Tuning a helical minibinder against a bacterial DUF4258 protein

The starting design was a 66-residue minibinder that laid its first and third helices against a bacterial DUF4258 domain-containing protein.

Target sequence: MPEVREKIVWSLHAIKKLRIEGLRKKEVETSLKECIIIEDYSMEGRPFPGCLVLGFINSTPVHSVIAIDKDFDRIFVITVYKPSLERWEYDWKTRKKQN

Starting binder: NSEPSPEERQADRYLDRLEDAVNRGDREEARRIARQIRRAARSGSRQAYFLEIAAPVYEREFEERQ

Modelled complex:
Amino acid sequence: MPEVREKIVWSLHAIKKLRIEGLRKKEVETSLKECIIIEDYSMEGRPFPGCLVLGFINSTPVHSVIAIDKDFDRIFVITVYKPSLERWEYDWKTRKKQN
Amino acid sequence: NSEPSPEERQADRYLDRLEDAVNRGDREEARRIARQIRRAARSGSRQAYFLEIAAPVYEREFEERQ
């Protein structure tokens, strides 16, 4: 995987979420290198694929919403959070059913 | 280092409100905010597109099941 070629661009909101969630920017960036796409939010006719991805900082799950710009080798981080077991199954990829 | 644009500030405010409503379980407010996001996204800016990507991540918590 070409690791050092992609630039990660952080939105204002995502930077703020780092502080709120107690996450370190570099650790989240590292988690994105081996993340798993768990939901696809790409829109037809739009330039950047969008997705929700799962990564880990050590054993801590982190969800990131990203957009991918392959033309300029950039990843945009739109938001980031630690998923909770109130909303997600133990695999951190499967949404719990809401009744 | 550079100051946030008005579009960035608007996106931040919408996402804060949406995330807060979802965290409280306020289904009606979350849906209302998502509609506001879609209206704001008509501007066609990059930040508006990013809002359109993020909003359904939170809306899916309230998808109906029949």

On the binder's first helix, the acidic D12, D16 and E19 faced H13, K16 and K17 on a target helix. On its third helix, F50, I53 and V57 rested on the target's largely hydrophobic strands, while E52 and E61 reached arginines in the target's loops. Both chains happened to have an arginine at position 46.

All structures and binding effects described here were computed, and none was measured. Each design was built on the best one so far, called the baseline, and its substitutions were carried forward only if it improved on that baseline.

With R46M, Y49Q and F50L introduced into the third helix, the binder's predicted affinity fell. Y49 had lain against the target's M43, R46 and F48 and hydrogen-bonded to the F48 backbone, whereas glutamine touched only the target's P47. Leucine at 50 traded the target's A67 for F48, which methionine at 46 also reached. Thinner coverage of the target loop may have mattered, but the substitutions could not be separated.

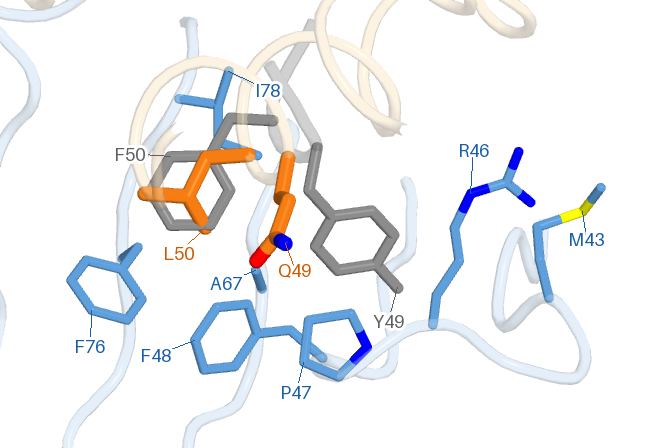
F50L and Y49Q near the target's M43, P47, F48, A67 and F76, with old side chains gray, new ones orange and target residues blue. These views use one predicted model apiece and draw its polar contacts as dashes; the text follows the consensus of the predictions, so the two can differ.

Judged against the baseline, the design with R9L, Y49H and R60Q had a looser predicted hold. Histidine kept the hydrogen bond to the target's F48 backbone but left M43. Glutamine at 60 gave up a salt bridge to the target's E39, a plausible cost, and position 9 only grazed the target's L12 either way.

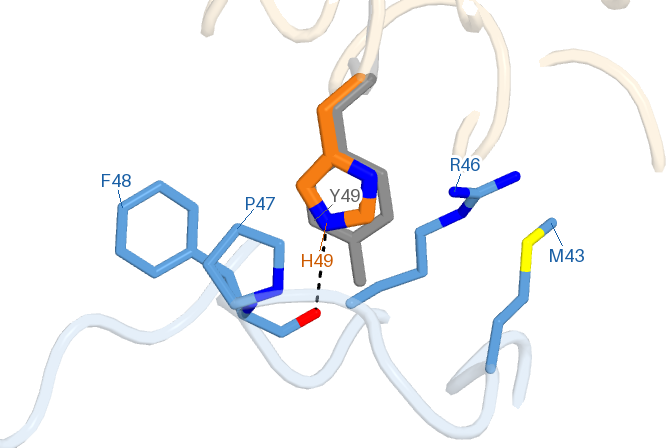
Y49H beside the target's M43, R46, P47 and F48.

P56D, when placed in the baseline, shifted predicted binding favorably. Like the proline, the aspartate rested on the target's Y41, but it added a salt bridge to the target's R46. Proline also fits poorly within helices, so the gain may have reflected both the charge pair and a more regular third helix. Although binder Y49 lost touch with the target's F48, this design became the baseline.

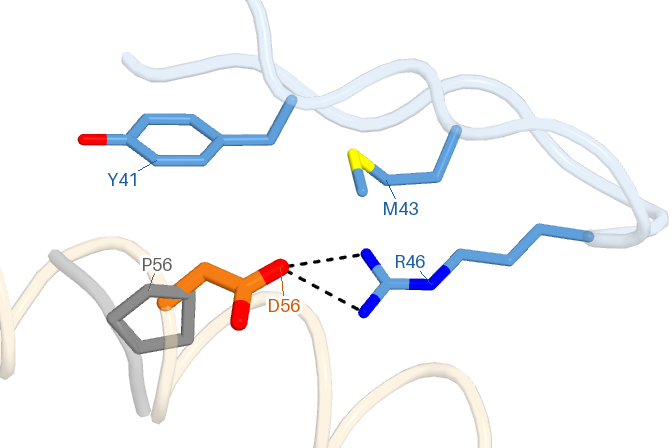
P56D with the target's Y41, M43 and R46.

The design carrying R9Q, R46Q and E61K was predicted to engage the target far more weakly. E61, late in the third helix, had formed salt bridges with the target's R87 and R95, and lysine instead put a positive charge beside R87. That reversal seemed the likeliest cause, though glutamine at 46 also lost most of the arginine's contact with the target's F48 and F76. Position 9 stayed peripheral.

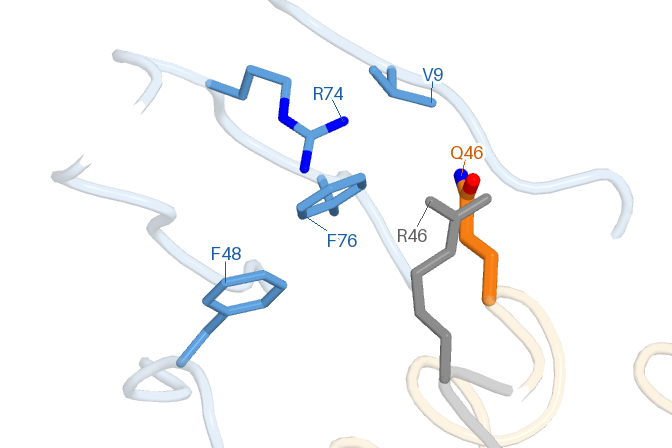
R46Q near the target's V9, F48, R74 and F76.

R46I alone had essentially no effect on predicted binding. Isoleucine lay against the target's F48 and F76 as the arginine had, without placing a like charge near the target's R74. This suggested that the charge at binder position 46 mattered little.

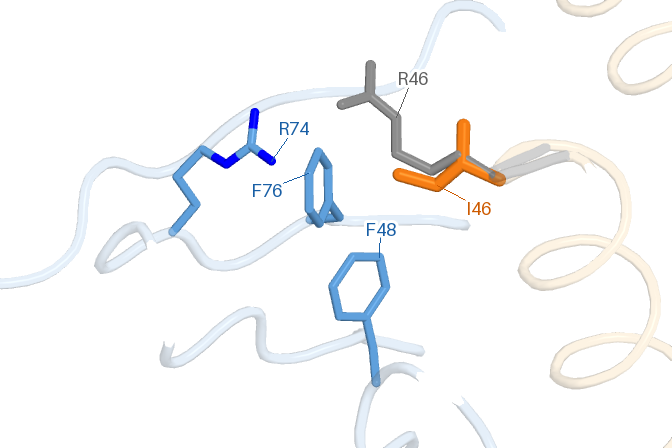
R46I with the target's F48, R74 and F76.

With I53V and A54V introduced midway along the third helix, predicted affinity held steady. The shorter side chain at 53 kept the target's G50 but let go of I78, while the larger one at 54 settled onto the target's I78 and T79. One neighbor may have made up for the other.

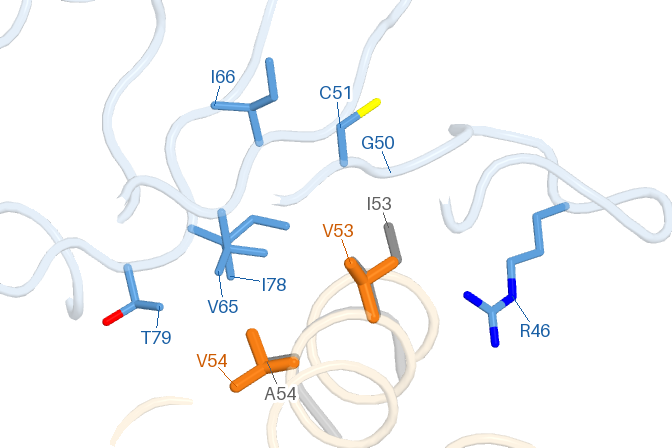
I53V and A54V among the target's G50, V65, I78 and T79.

Compared with the baseline, the design with E19S and V22F in the first helix had a looser modelled grip. E19 had hydrogen-bonded to the target's H13 and T79 and paired with its K17, and the short, neutral serine kept none of those bonds. Phenylalanine at 22 added packing against the target's R87, apparently too little to compensate.

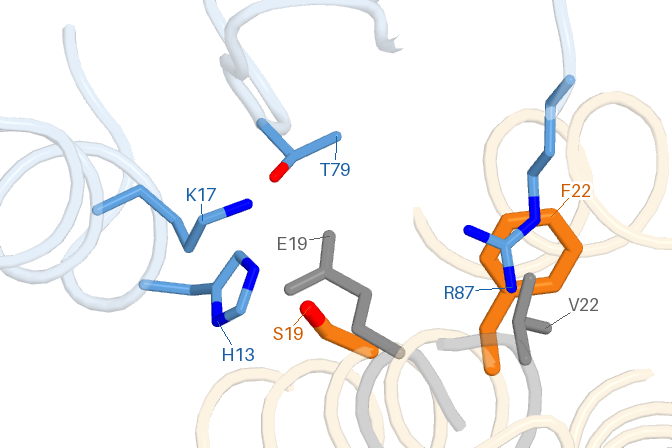
E19S and V22F with the target's H13, K17, T79 and R87.

Placing L15F in the baseline moved predicted binding sharply in the wrong direction. The ring kept leucine's contact with the target's H13 and reached I78 too, but binder D12 stopped packing against the target's H13, and binder V57 left the target's L52. Perhaps the extra bulk on the first helix disturbed how both helices were seated.

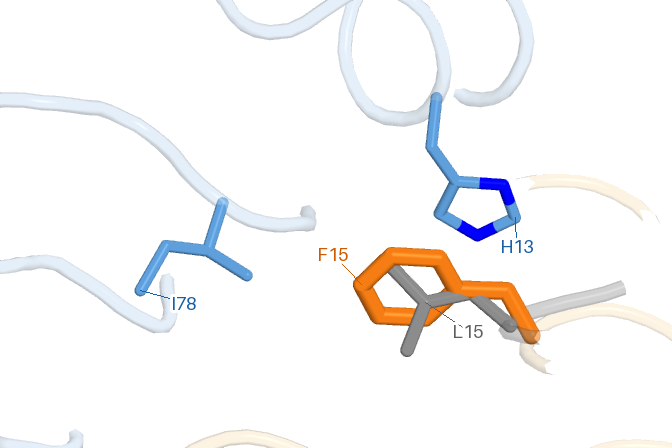
L15F beside the target's H13 and I78.

For the design combining E19Q, R46L and E52D, predicted engagement faded greatly. Glutamine at 19 merely brushed the target's K17, having lost glutamate's salt bridge and hydrogen bonds. Leucine at 46 still covered the target's F48 and F76, and aspartate at 52 gained a salt bridge to the target's R46. That left E19Q as the main suspect, though it was not tested alone.

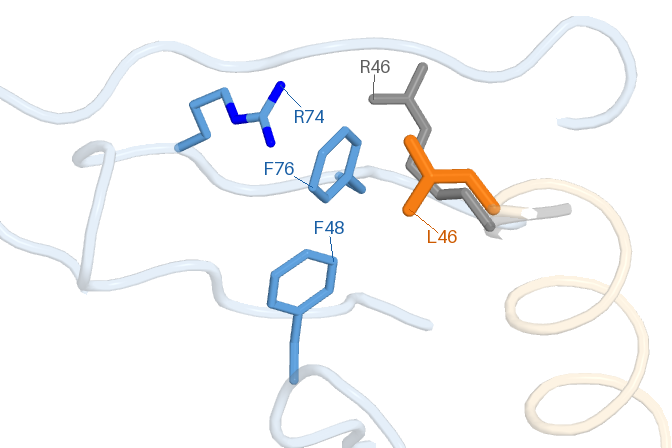
R46L with the target's F48, R74 and F76.

R46F, F50Y and A54L together were predicted to be strongly unfavorable. Phenylalanine at 46 made no lasting contact, while tyrosine at 50 kept the target's A67, F76 and I78. Leucine at 54 pressed on the target's V65, I78 and T79, where alanine had hardly reached. Crowding over the strands was possible, but the contacts did not clearly explain so large a drop.

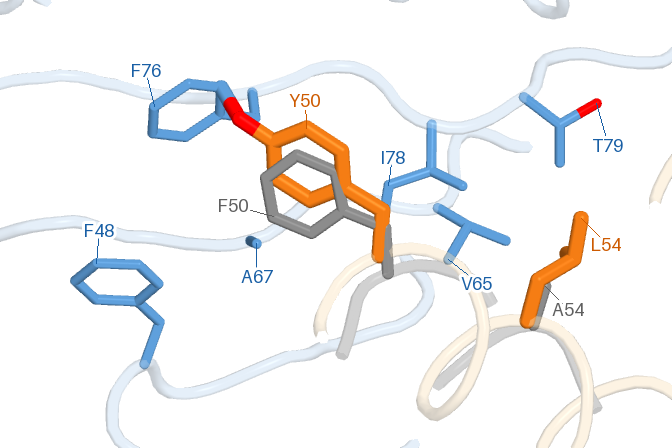
F50Y and A54L against the target's V65, A67, F76, I78 and T79.

With E64I introduced into the binder's tail, computed affinity stayed about level. The glutamate had no stable partner, and isoleucine only skimmed the target's Q98, as might be expected at the edge of an interface.

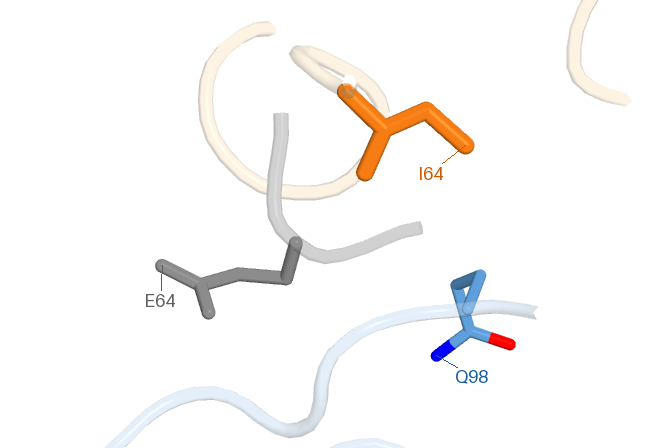
E64I near the target's Q98, with the old binder laid onto the new pose.

Against the baseline, the design with E19K, R46D and A54L had a far looser predicted hold. It could not be placed reliably on the target, so its contacts were unknown. In the old arrangement, lysine at 19 would have faced the target's K17, turning attraction into repulsion, though the other substitutions may have contributed.

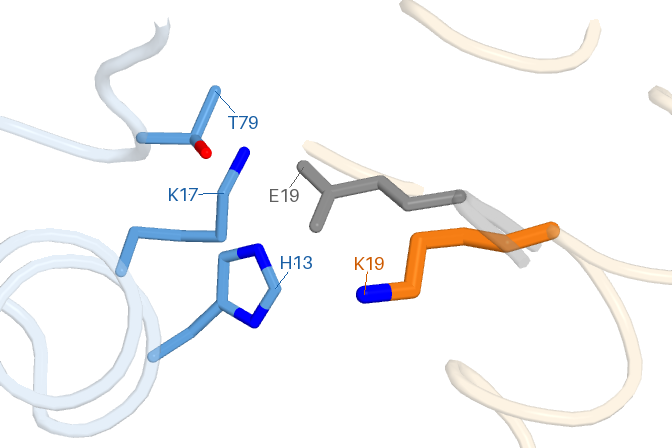
E19K with the target's H13, K17 and T79.

R27A and E64H, when added to the baseline, left predicted binding about where it was. Alanine removed the second helix's faint contact with the target's N99, and histidine in the tail came to rest on the target's Q98. Contacts with this end of the target seemed to count for little.

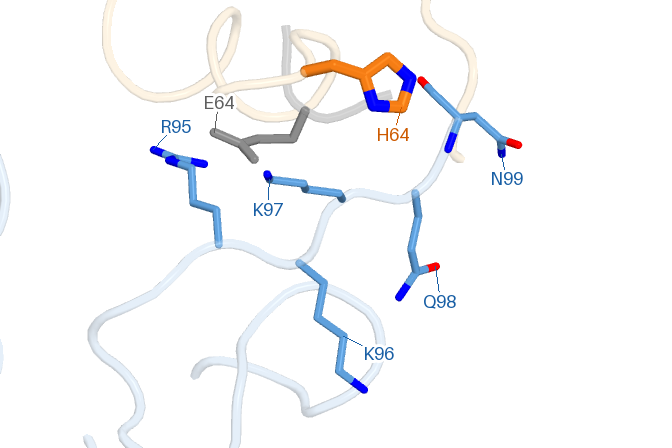
E64H beside target residues R95 through N99.

The design with R9L, F50L and L51A was predicted to engage the target more strongly. Leucine at 50 kept the target's F76 and I78 but released A67, alanine at 51 came just within reach of the target's I78, and position 9 still only grazed the target's L12. Binder E61 also lost its salt bridge to the target's R95. These contacts did not explain the gain, and F50L had earlier appeared in a losing combination, so no single substitution could take the credit. All three joined P56D in the baseline.

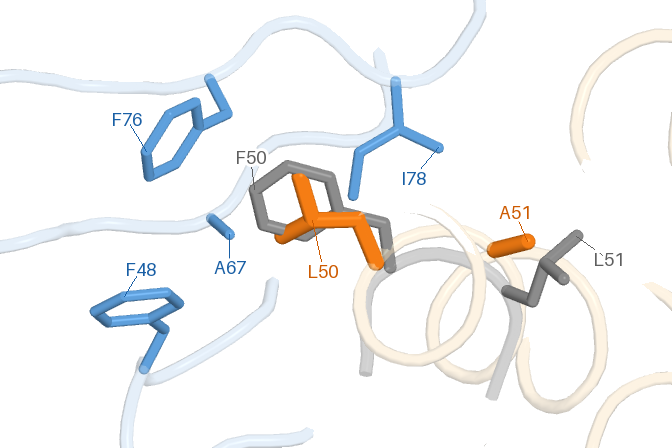
F50L and L51A with the target's F48, A67, F76 and I78.

D12S, Y49Q and R60K had no clear net effect on predicted binding. Serine at 12 replaced a salt bridge to the target's K16 with a hydrogen bond and also bonded to the target's H13 backbone. Glutamine at 49 kept only the target's P47, and lysine at 60 lost the bridge to the target's E39. Binder E19 shed its hydrogen bonds but kept its salt bridge, while binder Y58 gained a hydrogen bond to the target's T79. Gains and losses may have cancelled.

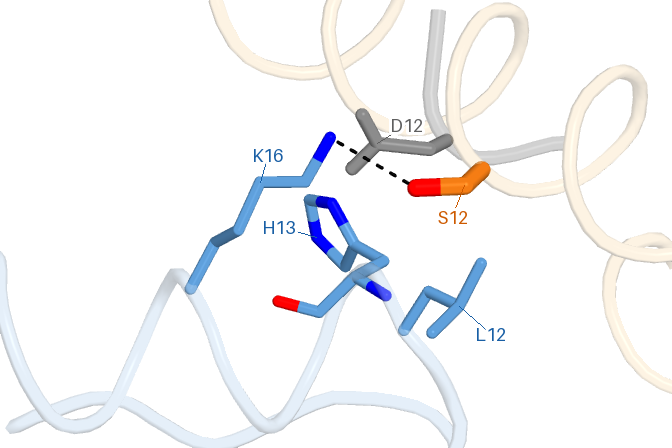
D12S beside the target's L12, H13 and K16.

With Y49Q and R65M introduced, predicted affinity rose. Glutamine again gave up the target's R46 and F48 and touched only P47, but binder L50 now reached the target's F48, and binder I53 the target's V65. Tail position 65 had no lasting contact before or after. The third helix may have settled more snugly, yet Y49Q had also appeared in losing and neutral designs, so the cause remained uncertain. Both substitutions entered the baseline.

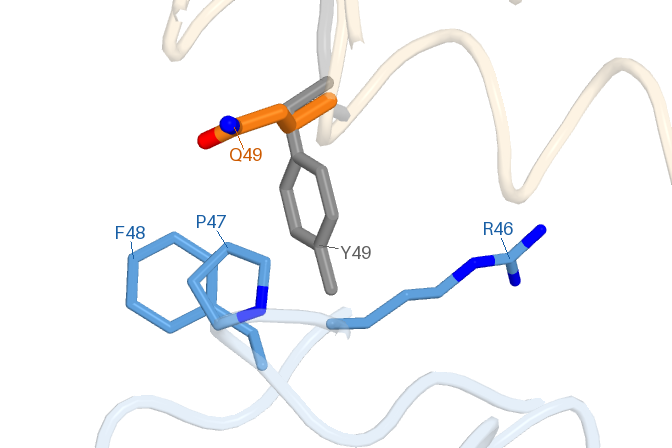
Y49Q with the target's R46, P47 and F48.

Judged against this baseline, the design with P4Q, L9Y and V57K had a looser computed hold. Position 4 stayed on the target's L12, while tyrosine at 9 found no steady partner. Lysine at 57 hydrogen-bonded to the target's Y81 but lost valine's contact with the target's L52. A charged side chain probably suited this hydrophobic patch poorly.

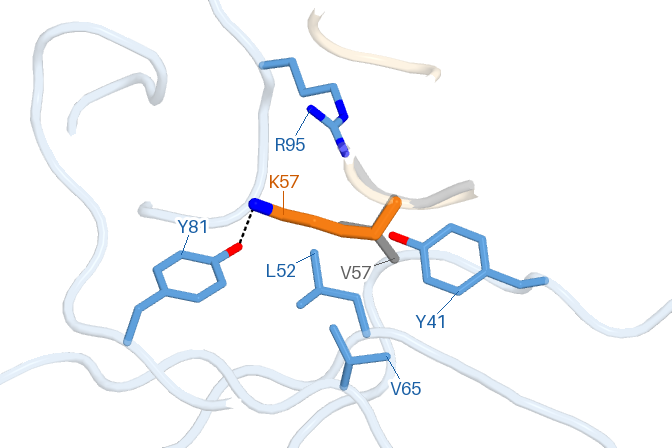
V57K among the target's Y41, L52, V65, Y81 and R95.

V57T, placed alone in the baseline, shifted predicted binding unfavorably. Threonine has nearly the shape of valine, with a hydroxyl replacing a methyl group. It hydrogen-bonded to the target's Y41 and touched Y81, but lost the target's L52 and V65. As with lysine, a new polar bond apparently did not repay lost hydrophobic packing.

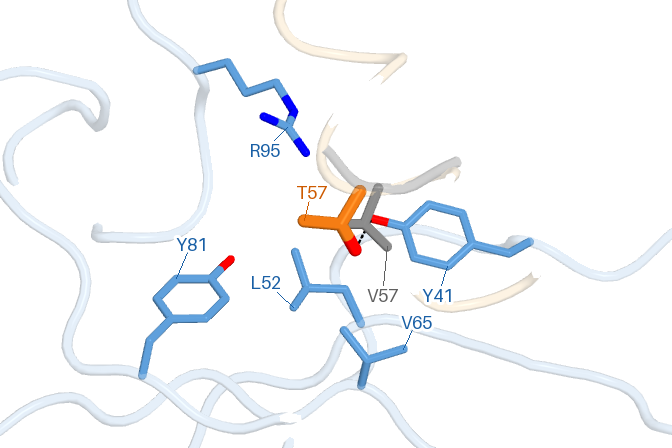
V57T among the target's Y41, L52, V65, Y81 and R95.

The S43A design's predicted engagement remained steady. Neither serine nor alanine at this second-helix position made lasting contact with the target, and the baseline was unchanged.

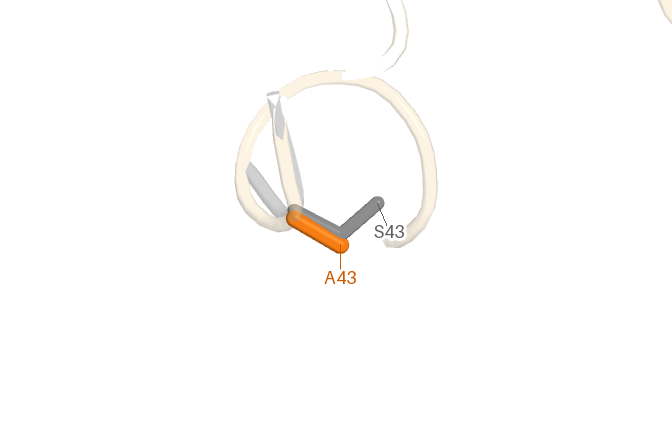
S43A, with no target residue close enough to be drawn.

The best design overall carried R9L, Y49Q, F50L, L51A, P56D and R65M. It was predicted to bind far better than the starting design, with a confidently modelled interface.

Final binder: NSEPSPEELQADRYLDRLEDAVNRGDREEARRIARQIRRAARSGSRQAQLAEIAADVYEREFEEMQ

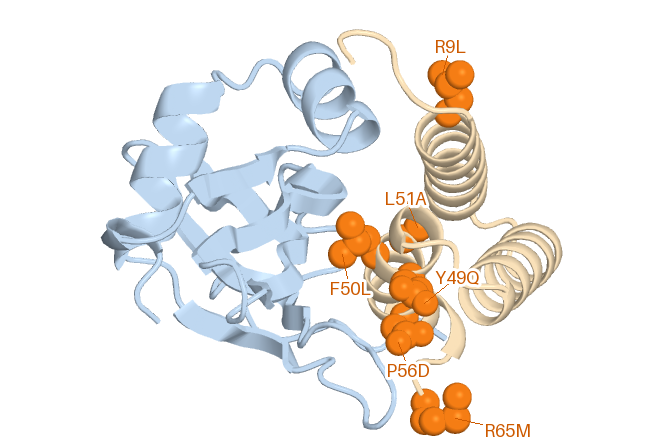
The final complex, with the target pale blue, the binder pale orange and side chains that differ from the start as orange spheres.

Overall, the predictions favored acidic side chains opposite this target's basic ones. On the first helix, D12, D16 and E19 met the target's H13, K16 and K17. Every design that replaced E19 fared worse, though always with other substitutions present, while serine at 12 was tolerated in one combination. On the third helix, E52 and D56 paired with the target's R46, and E61 with its R87. Aspartate in place of proline at 56 was the only gain traced to a single substitution.

Between these charged anchors, the predictions favored moderately sized hydrophobic side chains: leucine at binder positions 15 and 50, isoleucine at 53 and valine at 57. Binder position 46 accepted arginine or isoleucine, and 49 could be glutamine in a suitable context. The predictions argued against phenylalanine at 15 and polar side chains at 57 and, less directly, against leucine at 54 or lysine at 19 or 61.